# Substitutions in a minibinder for D-fructose-6-phosphate amidotransferase

An arginine projects from a helix at this binding site, near two more arginines on the strands. The target is D-fructose-6-phosphate amidotransferase from Pseudomonadota, possibly a single domain of it. Every structure and binding outcome here is a prediction from modelled complexes, not a measurement.

Target: MAAYVIAEVNVTEPKSYEEYRKLVPATLEKHGGRFLVRGGAVETKEGGWAPARIVVLEFSSMAQARNWYHSPEYQQALAIRLKTADSKVIFVEGA

Starting binder: DLQRLYNQFENAYDRIIDSGDPEKAREILDDMEARMGEFIRSMKNPEELRRRGRALMARLRRAVAEGDYDRFRELRFELFDLLQ

Here is the predicted structure of the unmutated complex.
Amino acid sequence: MAAYVIAEVNVTEPKSYEEYRKLVPATLEKHGGRFLVRGGAVETKEGGWAPARIVVLEFSSMAQARNWYHSPEYQQALAIRLKTADSKVIFVEGA
Amino acid sequence: DLQRLYNQFENAYDRIIDSGDPEKAREILDDMEARMGEFIRSMKNPEELRRRGRALMARLRRAVAEGDYDRFRELRFELFDLLQ
């Protein structure tokens, strides 16, 4: 079962957020993650949900997504994101 | 507001980089310039900011056309500074 990391991101410090964006690709490569959506255009259809920025990552399993998230290299990047963006992040198991 | 514009430009940057399509990049850059223009009209001294913004957009378009994405990234931050 694939796993998906779905993030709603509101970048608050764009210059500093750049440091996070530079670190993330290597962390994904190390743990088998890939971008499915990275800032793609959003069209609100129902419920008034109008996120500023959506990121979707894919991993081969929930275990791999958890390993990535808790890895030292991603936790280093995460500390930057927490200071430079308001985020809501969930992990979702695929069909 | 300015934070919404930041996120729109972050998204535009990713969409341009990820597409690799010059025609798509031009469309995204046109939209960026339009959104910047809308934001500037709500500010004080919009004529000067519009002039400087157009000059930066011209440089951004050149960087994208030349595939100089490091320069595109730097110029993006100059736009953010202009609009603060």
């Amino acid at each position: 079962m694939a796993a998906y990391v779905i993030a709603e991101v509101n970048v608050t410090e764009p210059k500093s957020y750049e440091e996070y964006r530079k670190l993330v690709p290597a962390t994904l490569e190390k743990h088998g993650g890939r971008f499915l959506v990275r800032g793609g255009a959003v069209e609100t259809k129902e419920g008034g949900w109008a996120p500023a920025r959506i990121v979707v990552l894919e991993f081969s399993s929930m275990a791999q997504a958890r390993n990535w998230y808790h890895s030292p290299e991603y936790q280093q990047a995460l500390a930057i994101r927490l200071k430079t963006a308001d985020s809501k992040v969930i992990f979702v198991e695929g069909a | 507001d300015l934070q919404r514009l930041y996120n729109q430009f972050e998204n535009a940057y990713d969409r341009i980089i990820d597409s690799g399509d010059p025609e798509k990049a031009r469309e995204i850059l046109d939209d960026m310039e339009a959104r910047m223009g809308e934001f500037i009209r709500s500010m004080k001294n919009p004529e000067e900011l519009r002039r400087r913004g157009r000059a930066l957009m011209a440089r951004l378009r050149r960087a994208v056309a030349e595939g100089d994405y490091d320069r595109f990234r730097e110029l993006r931050f100059e736009l953010f500074d202009l609009l603060q």

The 84-residue binder meets the target with helices 1 and 4. Each trial alters the incumbent, the best design so far, and is judged against it. Residues belong to the binder unless identified as the target's.

## Y6F+D14G

Q: On helix 1, Y6 rests on target P14, and D14 forms salt bridges with target R21, R38 and R53. Does Y6F+D14G leave predicted binding unchanged?

A: No, it falls steeply, and no reliable complex emerges. Phenylalanine keeps the ring, so the likelier cause is glycine, which removes the charge facing three arginines.

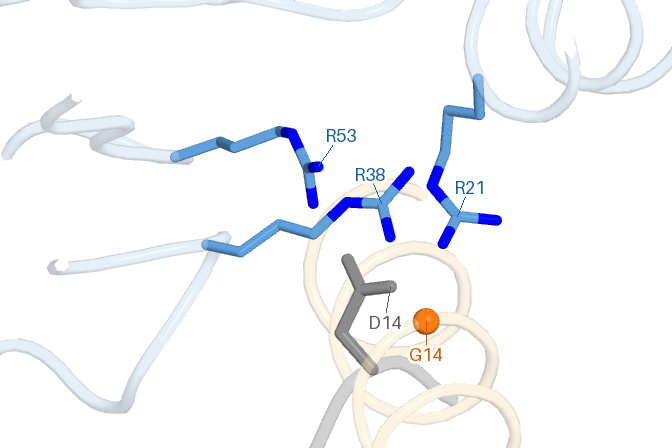
D14G near target R21, R38 and R53, with the old side chain gray, the new orange and target residues blue. Each close-up shows one of several predicted models, with close polar atoms joined by dashes; the text follows the consensus of the predictions, so the two can differ.

## N7K+F80L

Q: N7 on helix 1 hydrogen-bonds to target N10 and the V11 backbone. F80 on helix 4 leans on target P14. Give me a call on N7K+F80L: keep, cut, or indifferent?

A: Cut; predicted binding is far worse, with the binder's placement uncertain. Lysine probably cannot reproduce the short amide's hydrogen bonds, and leucine offers proline less surface.

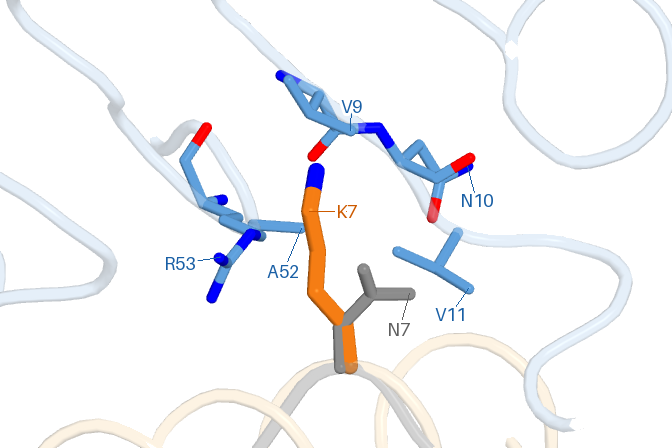
N7K, overlaid on the earlier pose, near target N10, V11 and A52.

## Y6K+N11E

Q: Y6 covers target P14, while N11 on helix 1 hydrogen-bonds to target R53 and the A52 backbone. True or false: Y6K+N11E changes predicted binding very little.

A: False; it deteriorates sharply, leaving no trustworthy pose. Glutamate might seem to suit arginine, but it cannot donate a hydrogen bond as asparagine does. Lysine also brings charge to a nonpolar contact.

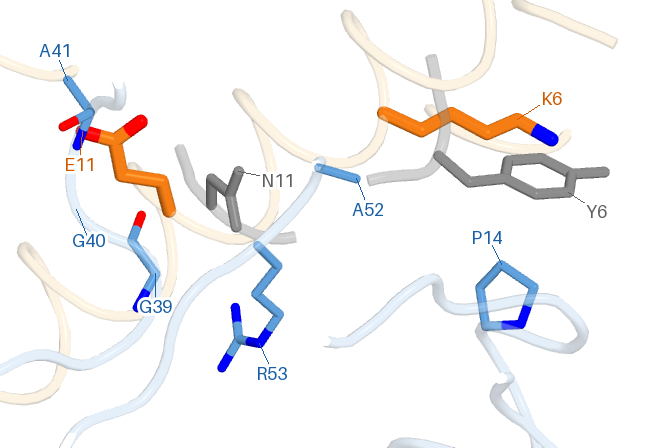
Y6K+N11E near target P14, A52 and R53.

## N7W+N11Q

Q: N7 and N11 bond to the target backbone at V11 and A52, respectively. Does N7W+N11Q leave predicted binding unchanged?

A: No, it drops a long way, and the binder finds no convincing position. Backbone hydrogen bonds demand precise reach, which bulky tryptophan or the longer glutamine may spoil.

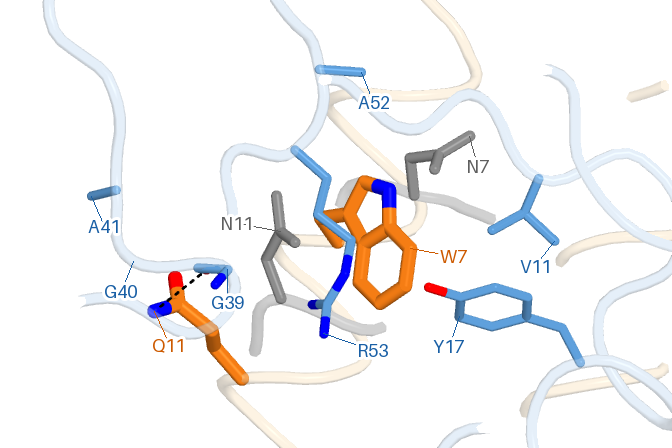
N7W+N11Q near target V11, A52 and R53.

## E10S+D14Q

Q: E10 on helix 1 pairs with target R21, one of D14's three arginine partners. What is the call on E10S+D14Q: keep, cut, or indifferent?

A: Cut; modelled binding is much worse, without a dependable pose. Both replacements are polar but neutral, suggesting that the arginines need negative charge as well as hydrogen bonds.

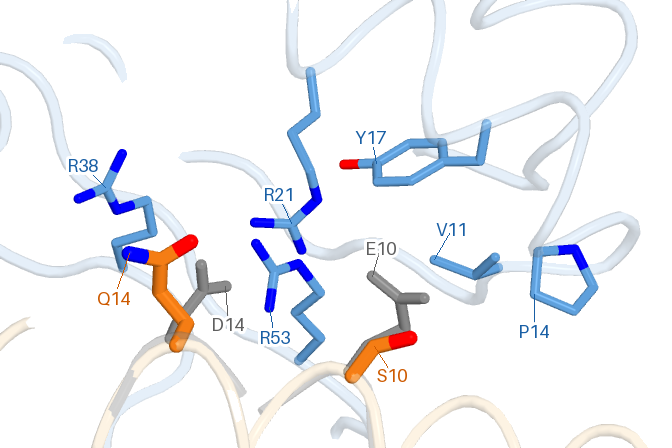
E10S+D14Q, overlaid on the earlier pose, near target R21, R38 and R53.

## R73I+F80K

Q: On helix 4, R73 forms a salt bridge with target E18, and F80 touches target P14. True or false: R73I+F80K hardly changes predicted binding.

A: False; it deteriorates badly, and the complex is uncertain. Losing an ion pair or replacing the ring beside proline with a charge could each be responsible.

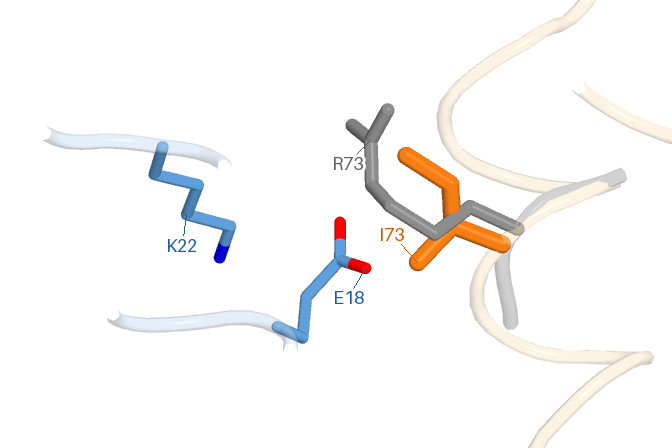
R73I, overlaid on the earlier pose, near target E18 and K22.

## L49K+F77L

Q: L49 on helix 3 has no lasting target contact. F77 on helix 4 lies against target K15 and E18. Does L49K+F77L leave predicted binding unchanged?

A: No, it goes up, and this becomes the incumbent. L77 keeps only the contact with target K15, which D81 now also presses against, while K49 stays off the interface. The smaller leucine may fit more comfortably, though neither substitution is tested alone.

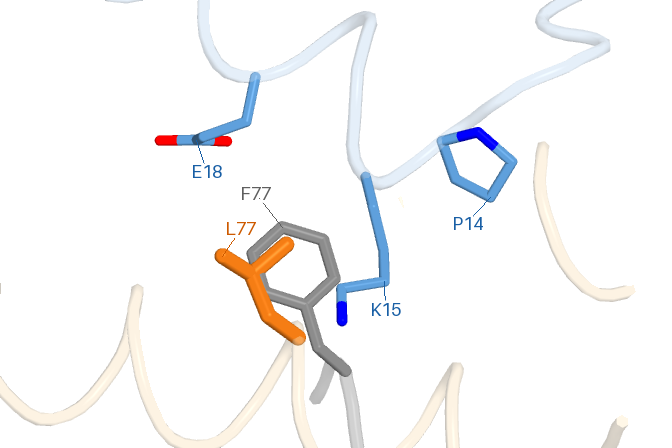
F77L near target P14, K15 and E18.

## Y6I+E10D

Q: Y6 sits on target P14. E10 now lies along target Y17, R21 and R53, pairing with R21. Your call on Y6I+E10D: keep, cut, or indifferent?

A: Cut; predicted binding worsens. I6 touches target V11 and P14. D10 pairs with target R21 and R53 but loses glutamate's packing, and D81 no longer packs against target K15. Side-chain length may matter at position 10 even when charge is preserved.

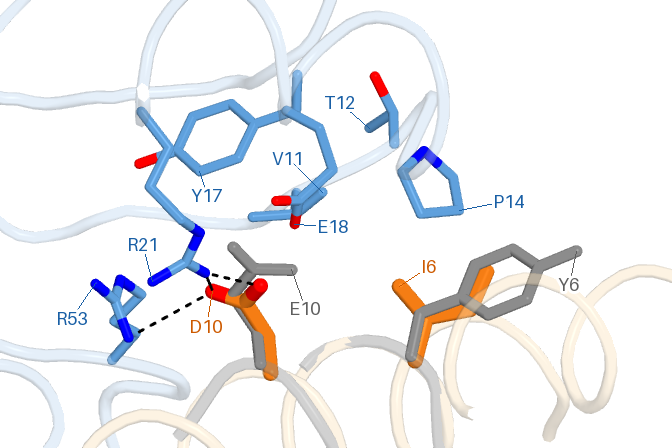
Y6I+E10D near target V11, P14, Y17, R21 and R53.

## Y6M+D81N

Q: Y6 contacts target P14, and D81 on helix 4 forms a salt bridge with target K15. True or false: Y6M+D81N changes predicted binding very little.

A: False; it deteriorates greatly, with no credible pose. Flexible methionine may cover the proline poorly, and asparagine gives up an ion pair.

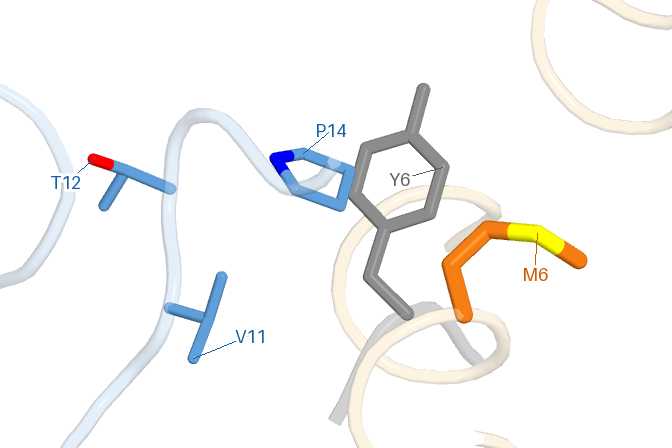
Y6M, overlaid on the earlier pose, near target V11, T12 and P14.

## D14V+R76G

Q: D14 engages the target's three arginines. R76 on helix 4 pairs with target E18 but lies near target R21. Does D14V+R76G leave predicted binding unchanged?

A: No, it plunges, and the binder has no reliable placement. Valine cannot balance the arginines' charge, and glycine may loosen helix 4.

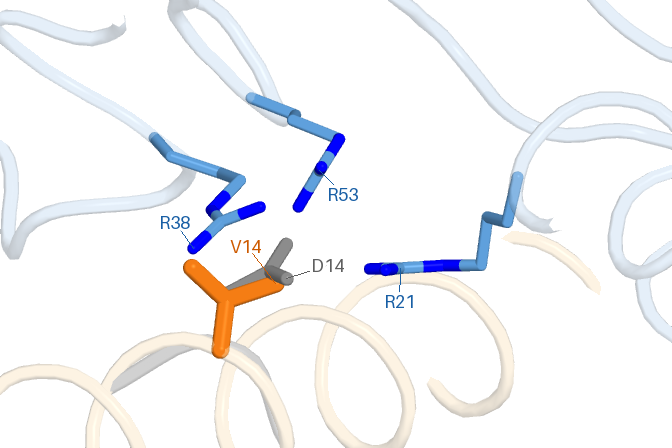
D14V, overlaid on the earlier pose, near target R21, R38 and R53.

## E10Y+D14E

Q: E10 and D14 share target R21, and D14 also pairs with target R38 and R53. Give me a call on E10Y+D14E: keep, cut, or indifferent?

A: Cut; predicted binding is far worse, and the pose is unresolved. Position 14 stays acidic, so the extra methylene may misplace its charge, or tyrosine at 10 may crowd the site while removing an acid.

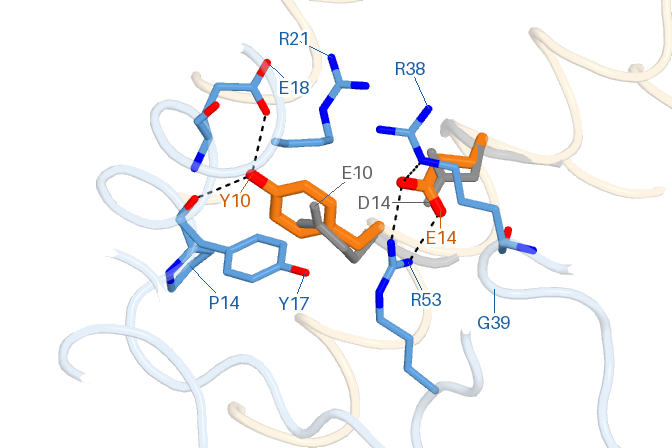
E10Y+D14E near target Y17, R21, R38 and R53.

## Y6I+R76M

Q: Y6 rests on target P14, while R76 sits near both target E18 and the like-charged R21. True or false: Y6I+R76M barely changes predicted binding.

A: False; it improves, giving a new incumbent. I6 reaches target V11 as well as P14, and M76 makes no lasting contact. Y13 gains packing and a hydrogen bond with target E18, though D14 loses its bridge to target R38. Wider nonpolar contact and less repulsion may both help. Since Y6I appears here too, E10D looks the likelier liability in their earlier pairing.

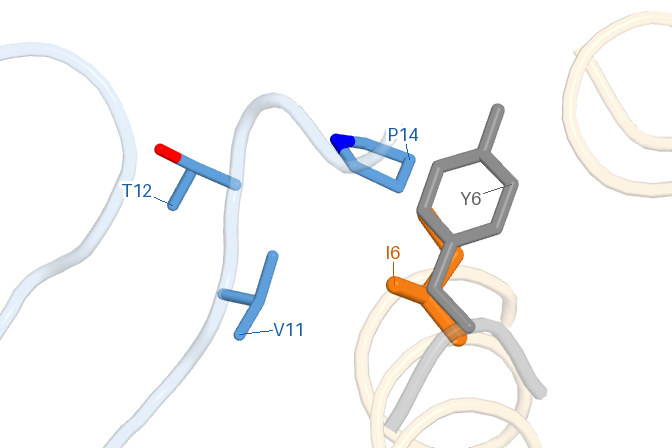
Y6I near target V11, T12 and P14.

## R4P+E10L

Q: R4 on helix 1 grazes target A50 and A52. E10 pairs with target R21 and touches target V11 and R53. Does R4P+E10L leave predicted binding unchanged?

A: No, it goes down. P4 has no stable contact, L10 touches only target V11, and Y13 lets go of target E18. The lost salt bridge is a plausible cause, though proline may also distort the helix.

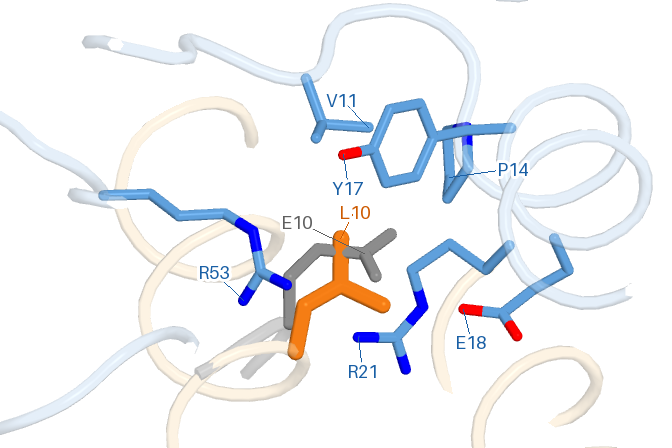
E10L near target V11, R21 and R53.

## Q3I+A12G

Q: On helix 1, Q3 lies against target T12, while A12 makes no regular target contact. What is the call on Q3I+A12G: keep, cut, or indifferent?

A: Keep; predicted binding improves, and this is now the incumbent. I3 stays on target T12, perhaps suiting its methyl group, and G12 remains off the interface. D14 regains target R38, R15 meets target G40 and R73 meets target R21, while E10 loses packing and Y13 its hydrogen bond. These shifts do not reveal which substitution helps.

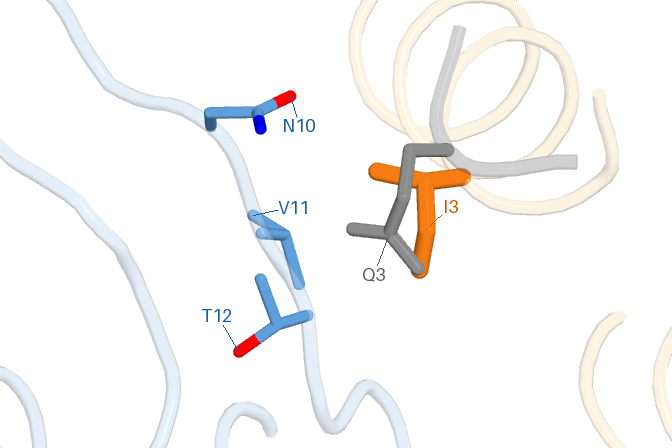
Q3I near target N10, V11 and T12.

## D14S+L77Q

Q: D14 bridges all three target arginines, and L77 now touches target P14 and K15. True or false: D14S+L77Q changes predicted binding very little.

A: False; it deteriorates severely, with no dependable complex. Serine lacks aspartate's charge, and polar glutamine probably suits the proline surface less well than leucine.

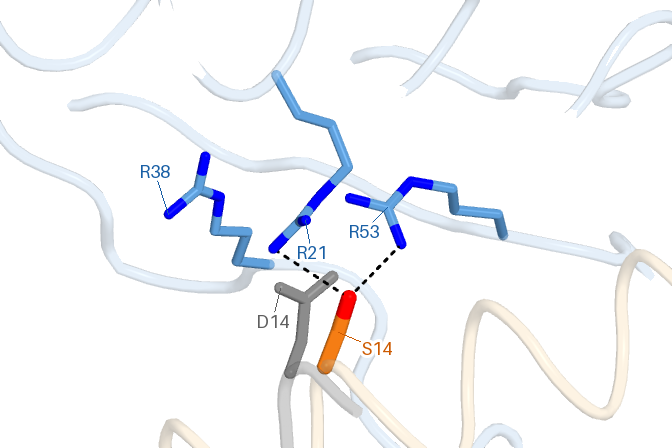
D14S near target R21, R38 and R53.

## R73E+D81E

Q: R73 pairs with target E18 and touches target R21, while D81 now has no persistent contact. Does R73E+D81E leave predicted binding unchanged?

A: No, it goes down. E73 gains a salt bridge to target K22 but sits against the negative target E18, and E81 finds no partner. Giving up attraction to that glutamate probably outweighs the new pairing.

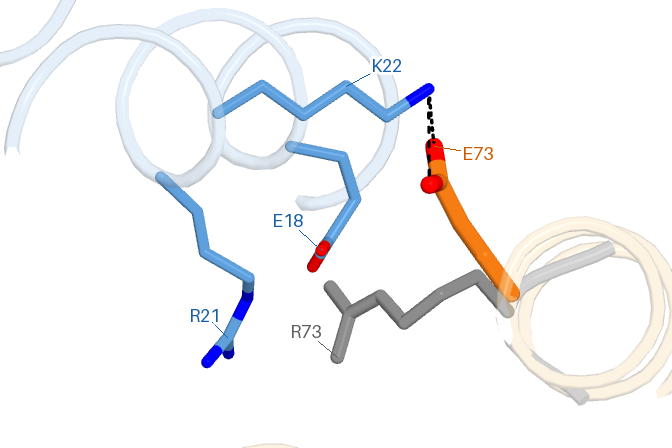
R73E near target E18, R21 and K22.

## R73G+D81E

Q: Again R73 holds target E18, and D81 is unpartnered. Your call on R73G+D81E: keep, cut, or indifferent?

A: Cut; predicted binding worsens. G73 loses its target contacts, L77 leaves target P14 and R15 leaves target G40, although E81 pairs with target K15 and R4 and E10 gain contacts. Every replacement of R73 forfeits its salt bridge, a plausible common cause, but the shared D81E could also contribute here.

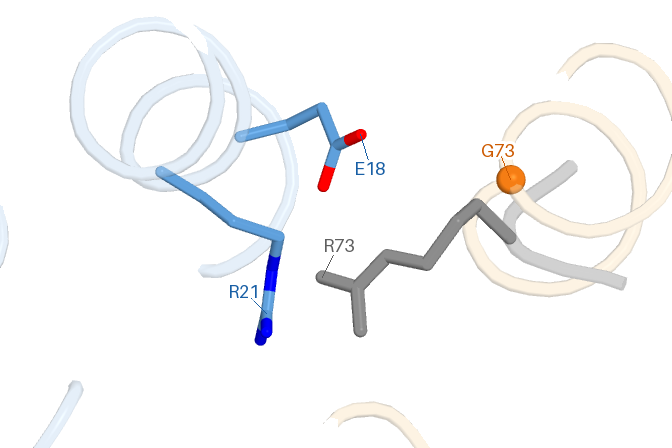
R73G near target E18 and R21.

## E10N+D14I

Q: E10 makes a salt bridge and a backbone hydrogen bond with target R21, and D14 holds the arginine trio. True or false: E10N+D14I hardly changes predicted binding.

A: False; it deteriorates sharply, and the binder shifts. N10 bonds to the target V11 backbone, which N7 releases. I14 settles on target Y17, and I6 loses target V11 and P14. The two acids apparently help hold helix 1 in register.

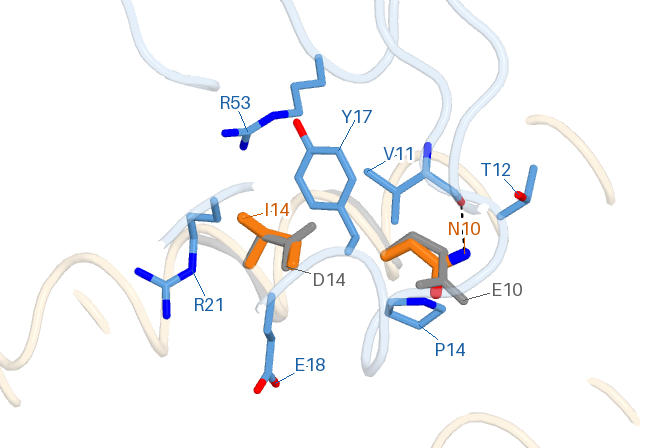
E10N+D14I, with the old binder overlaid on the new pose, near target V11, Y17, R21 and R53.

## I3W+L77G

Q: I3 rests on target T12, and L77 on target P14 and K15. Does I3W+L77G leave predicted binding unchanged?

A: No, it falls a long way. W3 still touches target T12 but gains no other partner, while G77 only brushes target K15. Glycine probably strips away useful packing and may weaken helix 4.

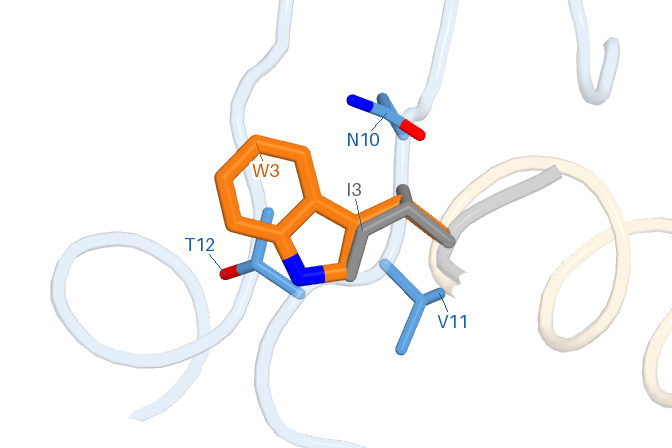
I3W near target N10, V11 and T12.

## The final design

The best design comes from the Q3I+A12G trial and carries Q3I+Y6I+A12G+L49K+R76M+F77L. It is predicted to bind far better than the starting binder, with a confidently modelled interface.

Final binder: DLIRLINQFENGYDRIIDSGDPEKAREILDDMEARMGEFIRSMKNPEEKRRRGRALMARLRRAVAEGDYDRFRELMLELFDLLQ

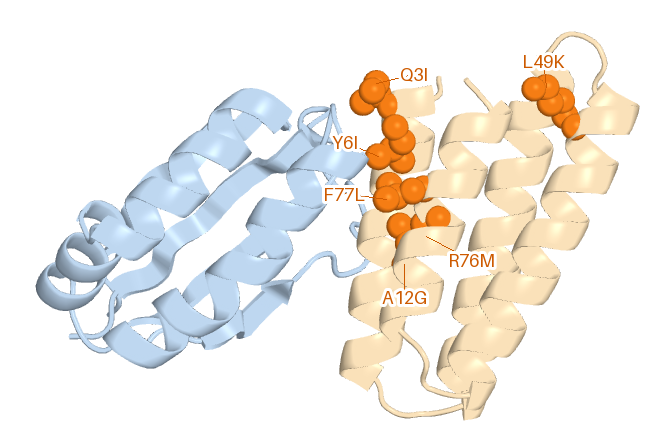
The final complex, with target pale blue, binder pale orange and side chains that differ from the start as orange spheres.

## What this target wants

All substitutions come in pairs, so individual preferences are inferences. The predictions favor aspartate at binder position 14, facing target R21, R38 and R53, and glutamate at 10, paired with target R21. Every variant that alters either fares worse, even when the charge is kept. D18 adds an untested salt bridge to target R38.

They also favor short amides at 7 and 11, where asparagines reach the target backbone, and arginine at 73 opposite target E18. Position 76 can do without its arginine. Nonpolar side chains complete the interface: I3 on target T12, and I6, L77 and F80 around target P14.

The predictions argue against neutralizing or resizing the two central acids, enlarging the asparagines, putting lysine or glutamine against target P14, and trimming contacting side chains to glycine.